# Side-chain replacements in a nanobody against a Talaromyces protein

The target is a glyoxalase/fosfomycin resistance/dioxygenase domain-containing protein from Talaromyces.

Target sequence: MFRYGETCWMEIPVKDAQRAIQFYRNVFEWNIHEEGYEQQLEGIERVYFFSKGNFHGSFLLVPEDQFFDMSKAFAASSSDREKEGDDKILWSVGNTFAVEDMDETLKKITDSGGRIFRGMGSLAKFVDTEGNILALFSLQVWD

Starting nanobody, numbered sequentially like the target: DVQLVESGGGLVQPGGSLRLSCAASESGFFEIVNAWYRQGPGEQRELVAVIVIGDRTAYADSVKGRFTISRDNAKNMVYLLMSNLRPEDTAVYYCNRLDSEPWGQGTQVTVSS

In silico complex, binder last:
């Protein structure tokens, strides 16, 4: 069953639900209910439920002016670092998905409209089609 | 290991009401997310109602305004109150933790004059 203190639900804000659904379905093979449903929360146009095994959550379709674009925030921070001569790095809470093959997953991401943000062997960060920044970890056994 | 038991189905006239119940054999099974699905003859299983964290609810357009999902976490029970039933609502109804194994046997709802 579920353990207290573990992550139990994930919400991913999106600007274009169908674009995001195709991305996550293609990359991670999530099961996604693409019909969409009205949710009783102010500022949310529709919700789209997804699952993968015991992992559950929803995409939240929000107006673009209510969407925090992480990729743009990071780009703005990088410009400010150069201007000030200070090499500050911005950090936020991260979400990491386990994958069997890093190279195959990275190719699926780029083929599906995402971008590779940073890669480092068994770890990588990517940007989804909406501007969210998330991470990958490869579970491959070494040789 | 976990067993799901749906109940409360039956034969009802159009415009009538039924209350479906769902029990899980392990407590806490439905605390995060619960869903009701239905499957008509020759059709794929359809997600019709969801209740998630914070008791937020969502409904398929075909049942919105007529169906109400609720839960009693102390009793480990999920309910679906169906009102103003139509012949199109005829199906086997299942409860589930959003596309997770296991599935129960379901409970038959038949709306017919």
């Amino acid at each position: 069953m579920f353990r207290y203190g573990e992550t139990c639900w994930m919400e991913i804000p999106v600007k274009d639900a169908q674009r995001a659904i195709q991305f996550y379905r293609n990359v991670f093979e999530w099961n996604i209910h693409e019909e969409g449903y009205e949710q009783q929360l102010e500022g949310i146009e529709r919700v789209y439920f997804f699952s993968k095994g015991n992992f559950h959550g929803s995409f939240l379709l929000v107006p673009e002016d209510q969407f925090f674009d992480m990729s743009k925030a990071f780009a703005a921070s990088s410009s400010d670092r150069e201007k000030e001569g200070d090499d500050k790095i911005l950090w936020s809470v991260g979400n990491t998905f386990a994958v069997e093959d890093m190279d195959e997953t990275l190719k699926k991401i780029t083929d599906s409209g995402g971008r590779i943000f940073r890669g480092m062997g068994s770890l990588a960060k990517f940007v989804d089609t909406e501007g969210n920044i998330l991470a990958l970890f490869s579970l491959q056994v070494w040789d | 290991d976990v067993q799901l038991v749906e109940s409360g189905g039956g034969l009802v006239q159009p415009g009538g009401s039924l209350r479906l119940s769902c029990a899980a054999s392990e407590s806490g099974f439905f605390e995060i997310v619960n869903a009701w699905y239905r499957q008509g003859p020759g059709e794929q299983r359809e997600l019709v109602a969801v209740i998630v964290i914070g008791d937020r609810t969502a409904y398929a357009d075909s049942v919105k305004g007529r169906f109400t999902i609720s839960r009693d976490n102390a009793k480990n029970m999920v309910y679906l109150l169906m009102s103003n039933l139509r012949p199109e609502d005829t199906a086997v109804y299942y409860c589930n933790r959003l596309d997770s194994e296991p599935w129960g046997q379901g409970t038959q709802v038949t709306v017919s004059s």

All structures and binding outcomes here are computer predictions, not measurements.

## Round 1: Asp99Glu

What happens when the binder's acidic CDR3 residue grows by one carbon? Asp99Glu is predicted to weaken binding, so the starting design remains the baseline. Aspartate hydrogen-bonds to the target's Asn31 and His33, whereas glutamate only rests against them. The binder's Arg97 and Ser100 also lose hydrogen bonds to target His56. The charge is unchanged, which suggests that reach matters here.

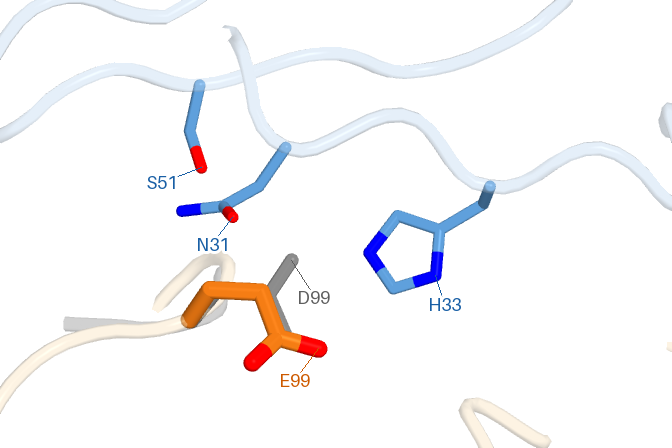
Asp99Glu beside target Asn31, His33 and Ser51, with the old side chain gray, the new one orange and target residues blue. Throughout, dashed lines are the polar contacts of just the one model drawn; the text counts only contacts that most of the models share.

## Round 2: Thr57Ile

Does a more hydrophobic side chain at this CDR2 position matter? Thr57Ile leaves predicted binding about the same and is not kept. Both residues only graze the target's Glu38 and Gln39, so the added hydrophobic surface probably has little to bury against. Binder Val33 loses contact with target His56, at no evident cost.

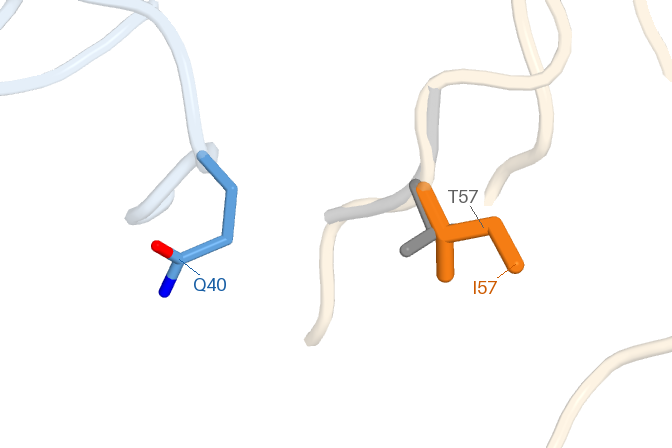
Thr57Ile near target Gln40.

## Round 3: Asp99Phe

Can an aromatic ring stand in for the CDR3 aspartate? Asp99Phe underperforms badly in silico and is dropped. The binder can no longer be placed reliably, so its new contacts are unknown. Phenylalanine is bulky and cannot reproduce aspartate's hydrogen bonds to target Asn31 and His33, a plausible cause.

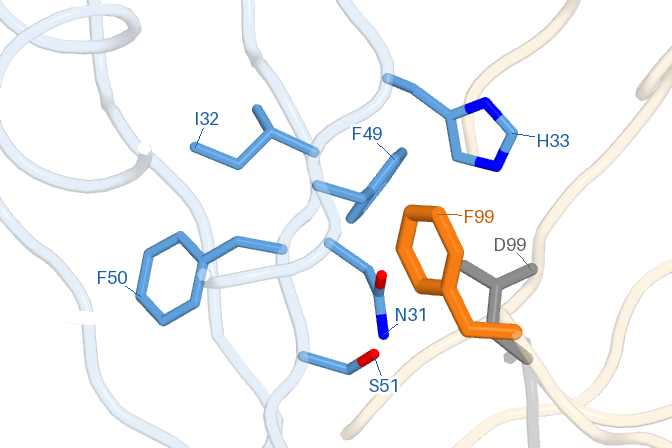
Asp99Phe with target Asn31, Ile32, His33, Phe49, Phe50 and Ser51.

## Round 4: Phe29Leu + Ile32Leu + Ala58Trp

How do two CDR1 leucines fare alongside a CDR2 tryptophan? The combination is expected to reduce affinity sharply, and the baseline stands. In the baseline, Phe29 lies against target Met1, Ile32 against Phe2 and Cys8, and Ala58 against Tyr37 and Phe49. The variant has no dependable binding geometry. Tryptophan may overfill the alanine's space, but no replacement is tested alone.

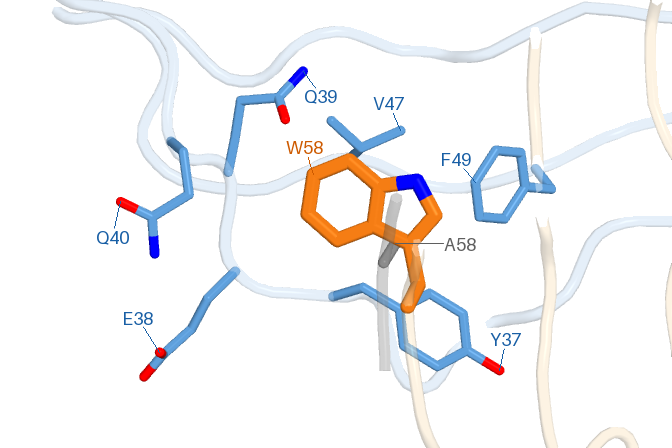
Ala58Trp among target Tyr37, Glu38, Gln39, Gln40, Val47 and Phe49.

## Round 5: Glu26Leu + Arg56His + Ala58Leu

What follows from one replacement in CDR1 and two in CDR2? This set is predicted to weaken binding greatly and is discarded. The binder's Glu26 only brushes target Met1, but its Arg56 forms a salt bridge with target Glu11 and touches Gln39 and Leu41. Losing that charge pair, or crowding target Tyr37 and Phe49 with Leu58, could be responsible. The modelled complex is too uncertain to tell.

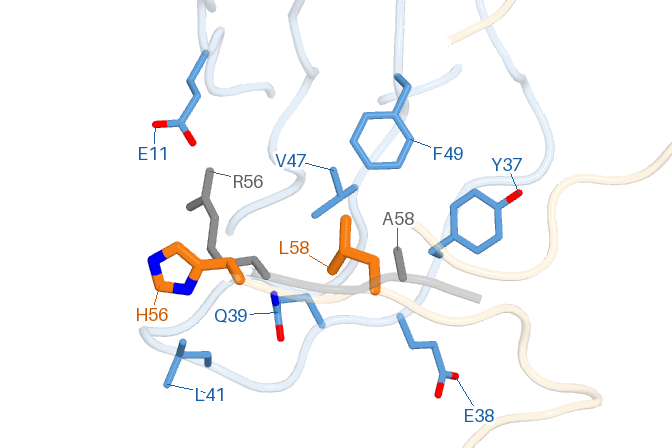
Ala58Leu and Arg56His with target Glu11, Tyr37, Gln39, Leu41 and Phe49.

## Round 6: Ile32Val + Tyr59Arg + Ser100Asp

What does a replacement in each CDR do? The trio outperforms the baseline in silico and takes its place. Val32 preserves isoleucine's contacts with target Phe2 and Cys8. Where Tyr59 only skimmed target Tyr37 and Glu38, Arg59 makes a backbone-to-backbone hydrogen bond with Glu38, and binder Asp99 gains a bond to target Ser51.

Asp100 lacks serine's bond to target His56, and binder Val33 and Arg97 also lose contacts with that histidine. The new bonds may outweigh these losses, though this round cannot apportion credit.

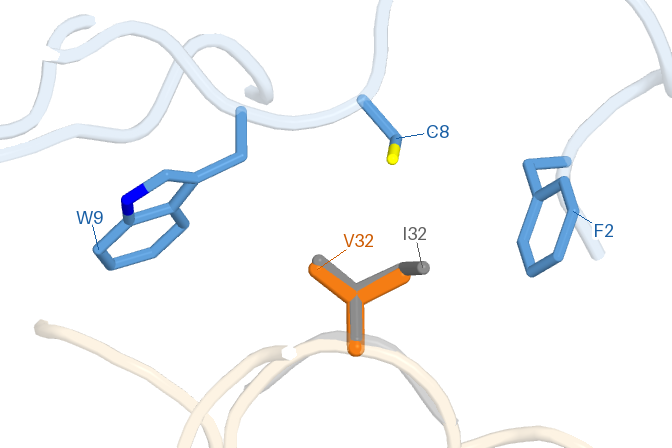
Ile32Val beside target Phe2, Cys8 and Trp9.

## Round 7: Arg59Tyr

What if position 59 alone returns to tyrosine? Arg59Tyr is expected to reduce affinity, so arginine stays. The backbone bond to target Glu38 disappears, leaving a glancing contact with target Tyr37. Binder Asp99 loses its bonds to target Asn31 and Ser51, while the backbone of Leu98 switches from target His56 to Ser51. Arg59 therefore contributes in this setting, perhaps by helping the two backbones meet.

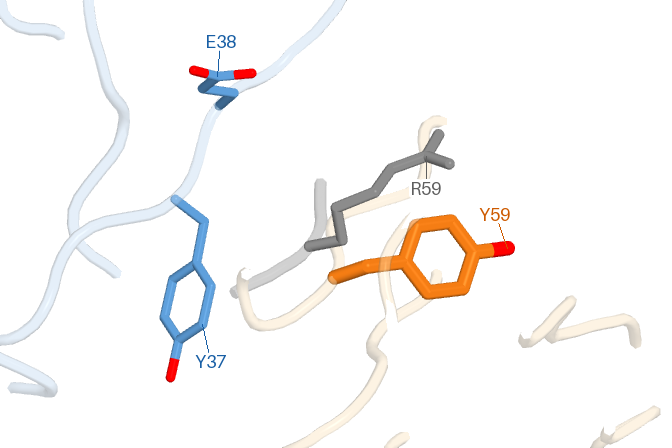
Arg59Tyr next to target Tyr37 and Glu38.

## Round 8: Asn34Ser + Val52Ala + Arg59Phe

How does the binder respond to smaller residues in CDR1 and CDR2, plus a ring at 59? Together they are predicted to strengthen binding and become the baseline. Neither Asn34 nor Ser34 holds a steady target contact, and Ala52 touches target Trp9 as valine did. Phe59 keeps the backbone bond to target Glu38, which evidently needs no positive side chain.

The binder's Val32, Arg56 and Arg97 gain contacts with target Trp9, Gln39 and His56, respectively. A closer overall fit is plausible, but no single replacement can claim it.

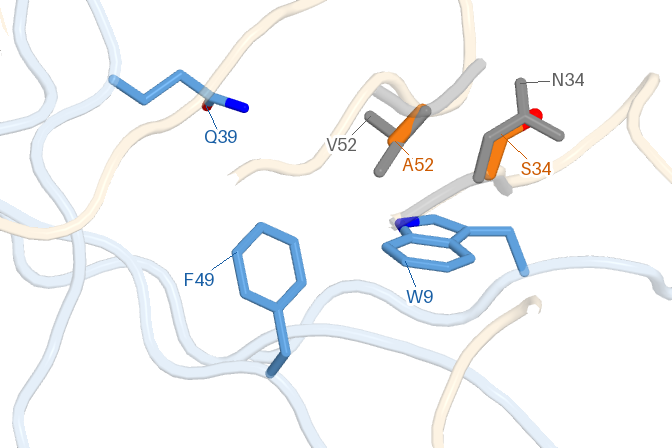
Val52Ala and Asn34Ser with target Trp9, Gln39 and Phe49.

## Round 9: Gly28Ser + Thr57Asn + Leu98Val

Are these modest changes across the CDRs tolerated? They underperform severely in silico, and none is retained. The binder's Gly28 and Thr57 have little contact with the target, but Leu98 nestles against target Trp9, Phe49 and His56. A shorter, beta-branched valine might fill that aromatic patch poorly. With no trustworthy arrangement for the variant, this remains a guess.

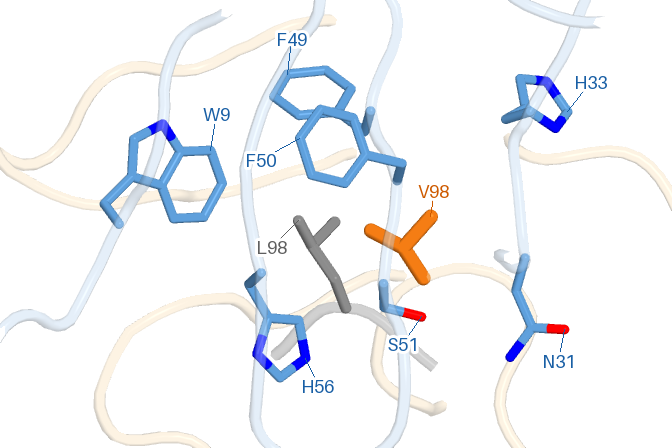
Leu98Val with target Trp9, Phe49 and His56.

## Round 10: Asp99Pro

Does proline suit this CDR3 position? A large loss of affinity is expected from Asp99Pro, which is rejected. Baseline Asp99 hydrogen-bonds to target Asn31, His33 and Ser51. Proline has no polar side chain or backbone NH and constrains the loop, any of which might explain why no credible complex emerges.

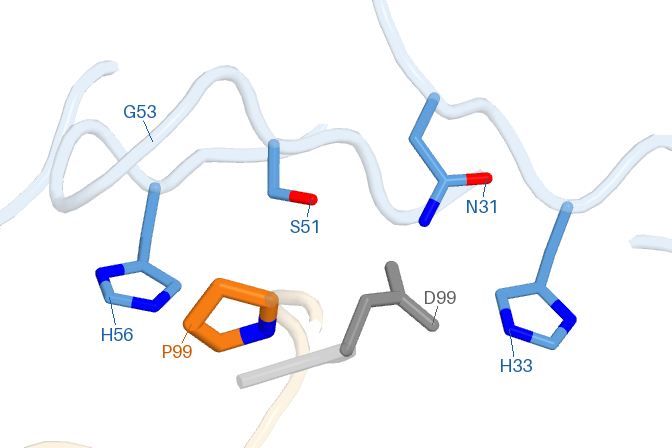
Asp99Pro near target Asn31, His33 and Ser51.

## Round 11: Arg56Ser + Phe59Met + Asp99Glu

What comes of pairing two CDR2 replacements with glutamate in CDR3? Predicted binding weakens greatly, leaving the baseline unchanged. The variant's placement is uncertain, including whether Met59 keeps the backbone bond to target Glu38. Ser56 cannot form arginine's salt bridge with target Glu11, and Glu99 was already unfavorable alone, so several losses may combine.

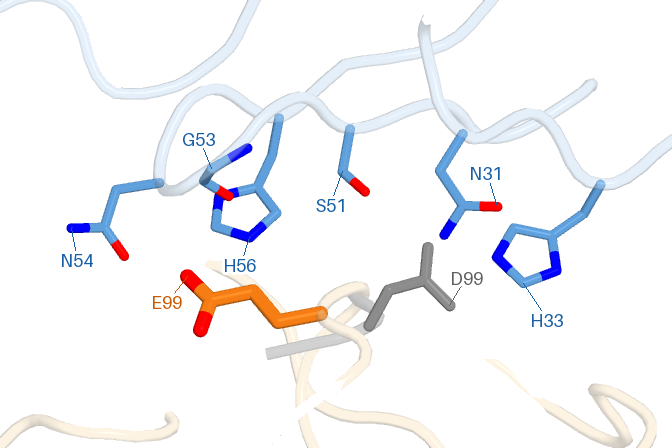
Asp99Glu with target Asn31, His33, Ser51 and His56.

## Round 12: Thr57Ile + Leu98Gln + Asp100Gly

How does isoleucine at 57 fare with two CDR3 replacements? The set falls far below the baseline in silico and is abandoned. No reliable complex is modelled. Thr57Ile was neutral earlier, so suspicion falls on CDR3. Gln98 brings a polar amide to leucine's site against target Trp9 and Phe49, while Gly100 removes an aspartate that, in this baseline, hydrogen-bonds to target His56.

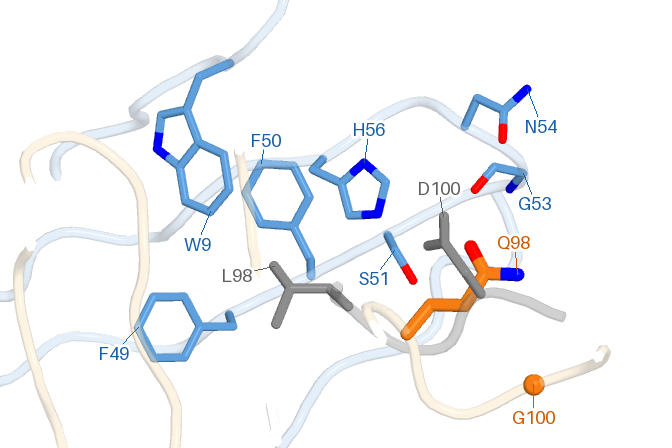
Leu98Gln and Asp100Gly with target Trp9, Phe49 and His56.

## Round 13: Ile53Val + Arg56Gln + Asp99Gln

Can neutral amides replace two charges while CDR2 position 53 shrinks? These replacements are predicted to weaken binding substantially and are not adopted. Val53 still touches target Trp9. Gln56, however, gives up the salt bridge to target Glu11 and finds no steady partner, and Gln99 makes only marginal contacts in place of aspartate's hydrogen bonds. Binder Phe59 also loses its backbone bond to target Glu38. The missing polar links probably outweigh a few gains elsewhere.

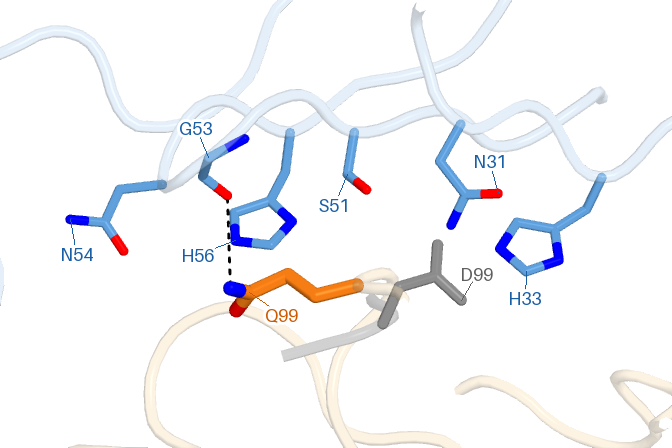
Asp99Gln near target Asn31, His33, Ser51 and His56.

## Round 14: Ala58Ser + Leu98Phe + Asp99Trp

What do a CDR2 hydroxyl and two CDR3 aromatics offer? Affinity is expected to fall steeply, so the baseline holds. Ser58 adds hydrogen bonds to target Gln39 and the Glu38 backbone, and Phe98 retains contact with target Trp9 and Phe49 but leaves His56. Trp99 leans on target Asn31, Ile32 and His33 without aspartate's hydrogen bonds, and binder Phe59 loses its backbone bond. The new contacts apparently cannot compensate.

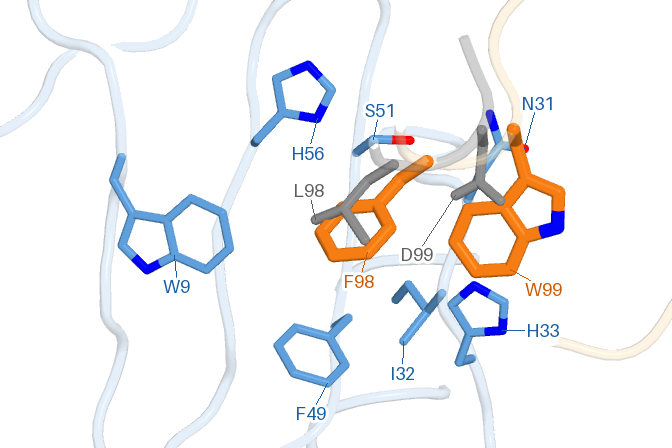
Leu98Phe and Asp99Trp with target Trp9, Asn31, Ile32, His33 and Phe49.

## Round 15: Arg56His

What does histidine at this CDR2 position do alone? Arg56His underperforms in silico, and arginine is retained. The binder's histidine still touches target Gln39 and Leu41, but the salt bridge to Glu11 is gone. Histidine is shorter and mostly neutral, so the result points to the charge pair as arginine's particular contribution.

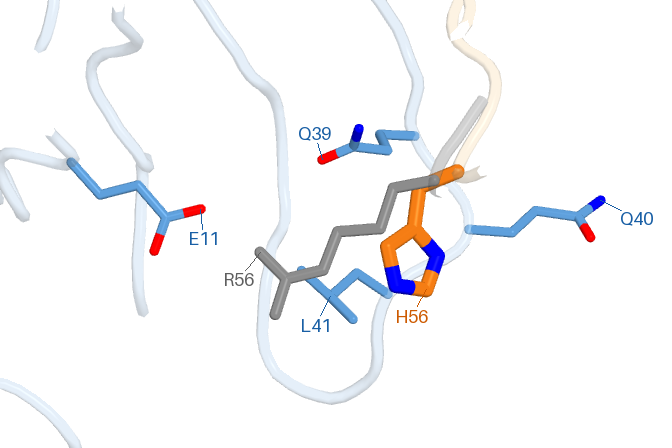
Arg56His with target Glu11, Gln39, Gln40 and Leu41.

## Round 16: Phe59Trp

What happens with a larger ring at CDR2 position 59? Phe59Trp is expected to enhance affinity and joins the baseline. Tryptophan keeps the backbone bond to target Glu38 and also lies along Glu38, Gln39 and Gln40. The binder's Arg56 and Ala58 lose contact with Gln39, while Leu98 gains a backbone bond to target Ser51. The broad indole probably helps by covering more of the target loop.

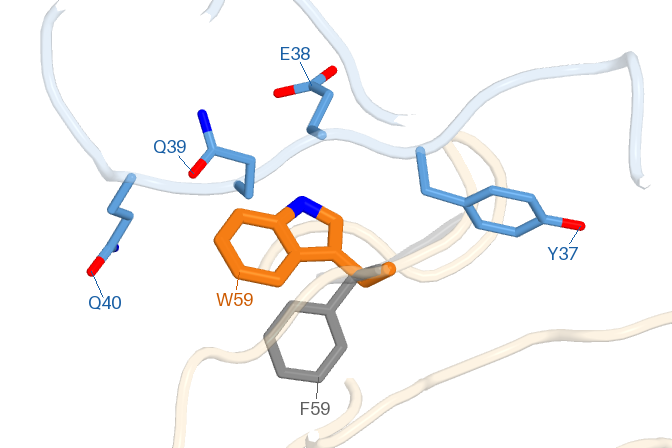
Phe59Trp alongside target Tyr37, Glu38, Gln39 and Gln40.

## Round 17: Glu26Leu + Arg97Glu + Asp99Phe

How does a CDR3 charge reversal combine with two hydrophobic replacements? The predicted result is much weaker binding, and the baseline is kept. Leu26 loses glutamate's faint contact with target Met1. Glu97 hydrogen-bonds to target His56, which arginine rested against. Phe99 spreads over target Asn31, Ile32, His33, Phe50 and Ser51 but forfeits aspartate's hydrogen bonds, and binder Leu98 loses its bond to Ser51. Phe99, already unfavorable alone, is a likely contributor.

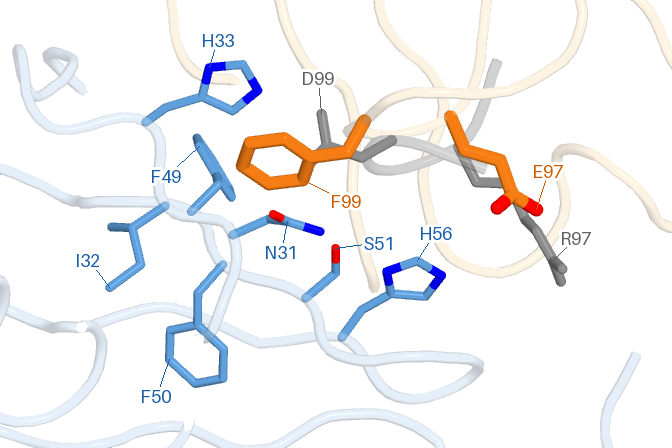
Asp99Phe and Arg97Glu with target Asn31, His33, Ser51 and His56.

## The resulting design

The best design comes from round 16 and carries Ile32Val + Asn34Ser + Val52Ala + Tyr59Trp + Ser100Asp. It far outperforms the starting nanobody in silico, with a confidently modelled interface.

Final sequence: DVQLVESGGGLVQPGGSLRLSCAASESGFFEVVSAWYRQGPGEQRELVAVIAIGDRTAWADSVKGRFTISRDNAKNMVYLLMSNLRPEDTAVYYCNRLDDEPWGQGTQVTVSS

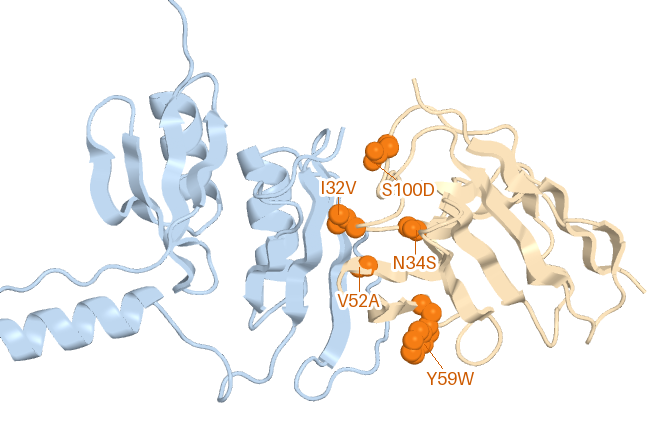
The whole final complex, with the target pale blue, the binder pale orange and side chains that differ from the start as orange spheres.

## What this target wants from a binder

The predictions favor a hydrophobic center. The binder's Val32, Val33, Ala52, Ile53 and Leu98 gather around target Trp9, while its Leu47, Val50, Ala58 and Leu98 cover target Phe49. Leucine at 98 and alanine at 58 are the cautious choices, although their alternatives appear only in combinations.

Around this center, the predictions favor well-matched polar partners. Binder position 99 calls for a short aspartate that hydrogen-bonds to target His33 and Ser51, and position 56 for an arginine that reaches target Glu11. At 59, tryptophan does best, combining a backbone bond with coverage of target Glu38 through Gln40. The binder's framework Asp61 and Lys64 form salt bridges with target Arg46 and Glu38, though neither is varied.

The predictions argue against longer, aromatic or proline residues at binder position 99, against removing the charge at 56, and against trading these polar links for extra surface contact.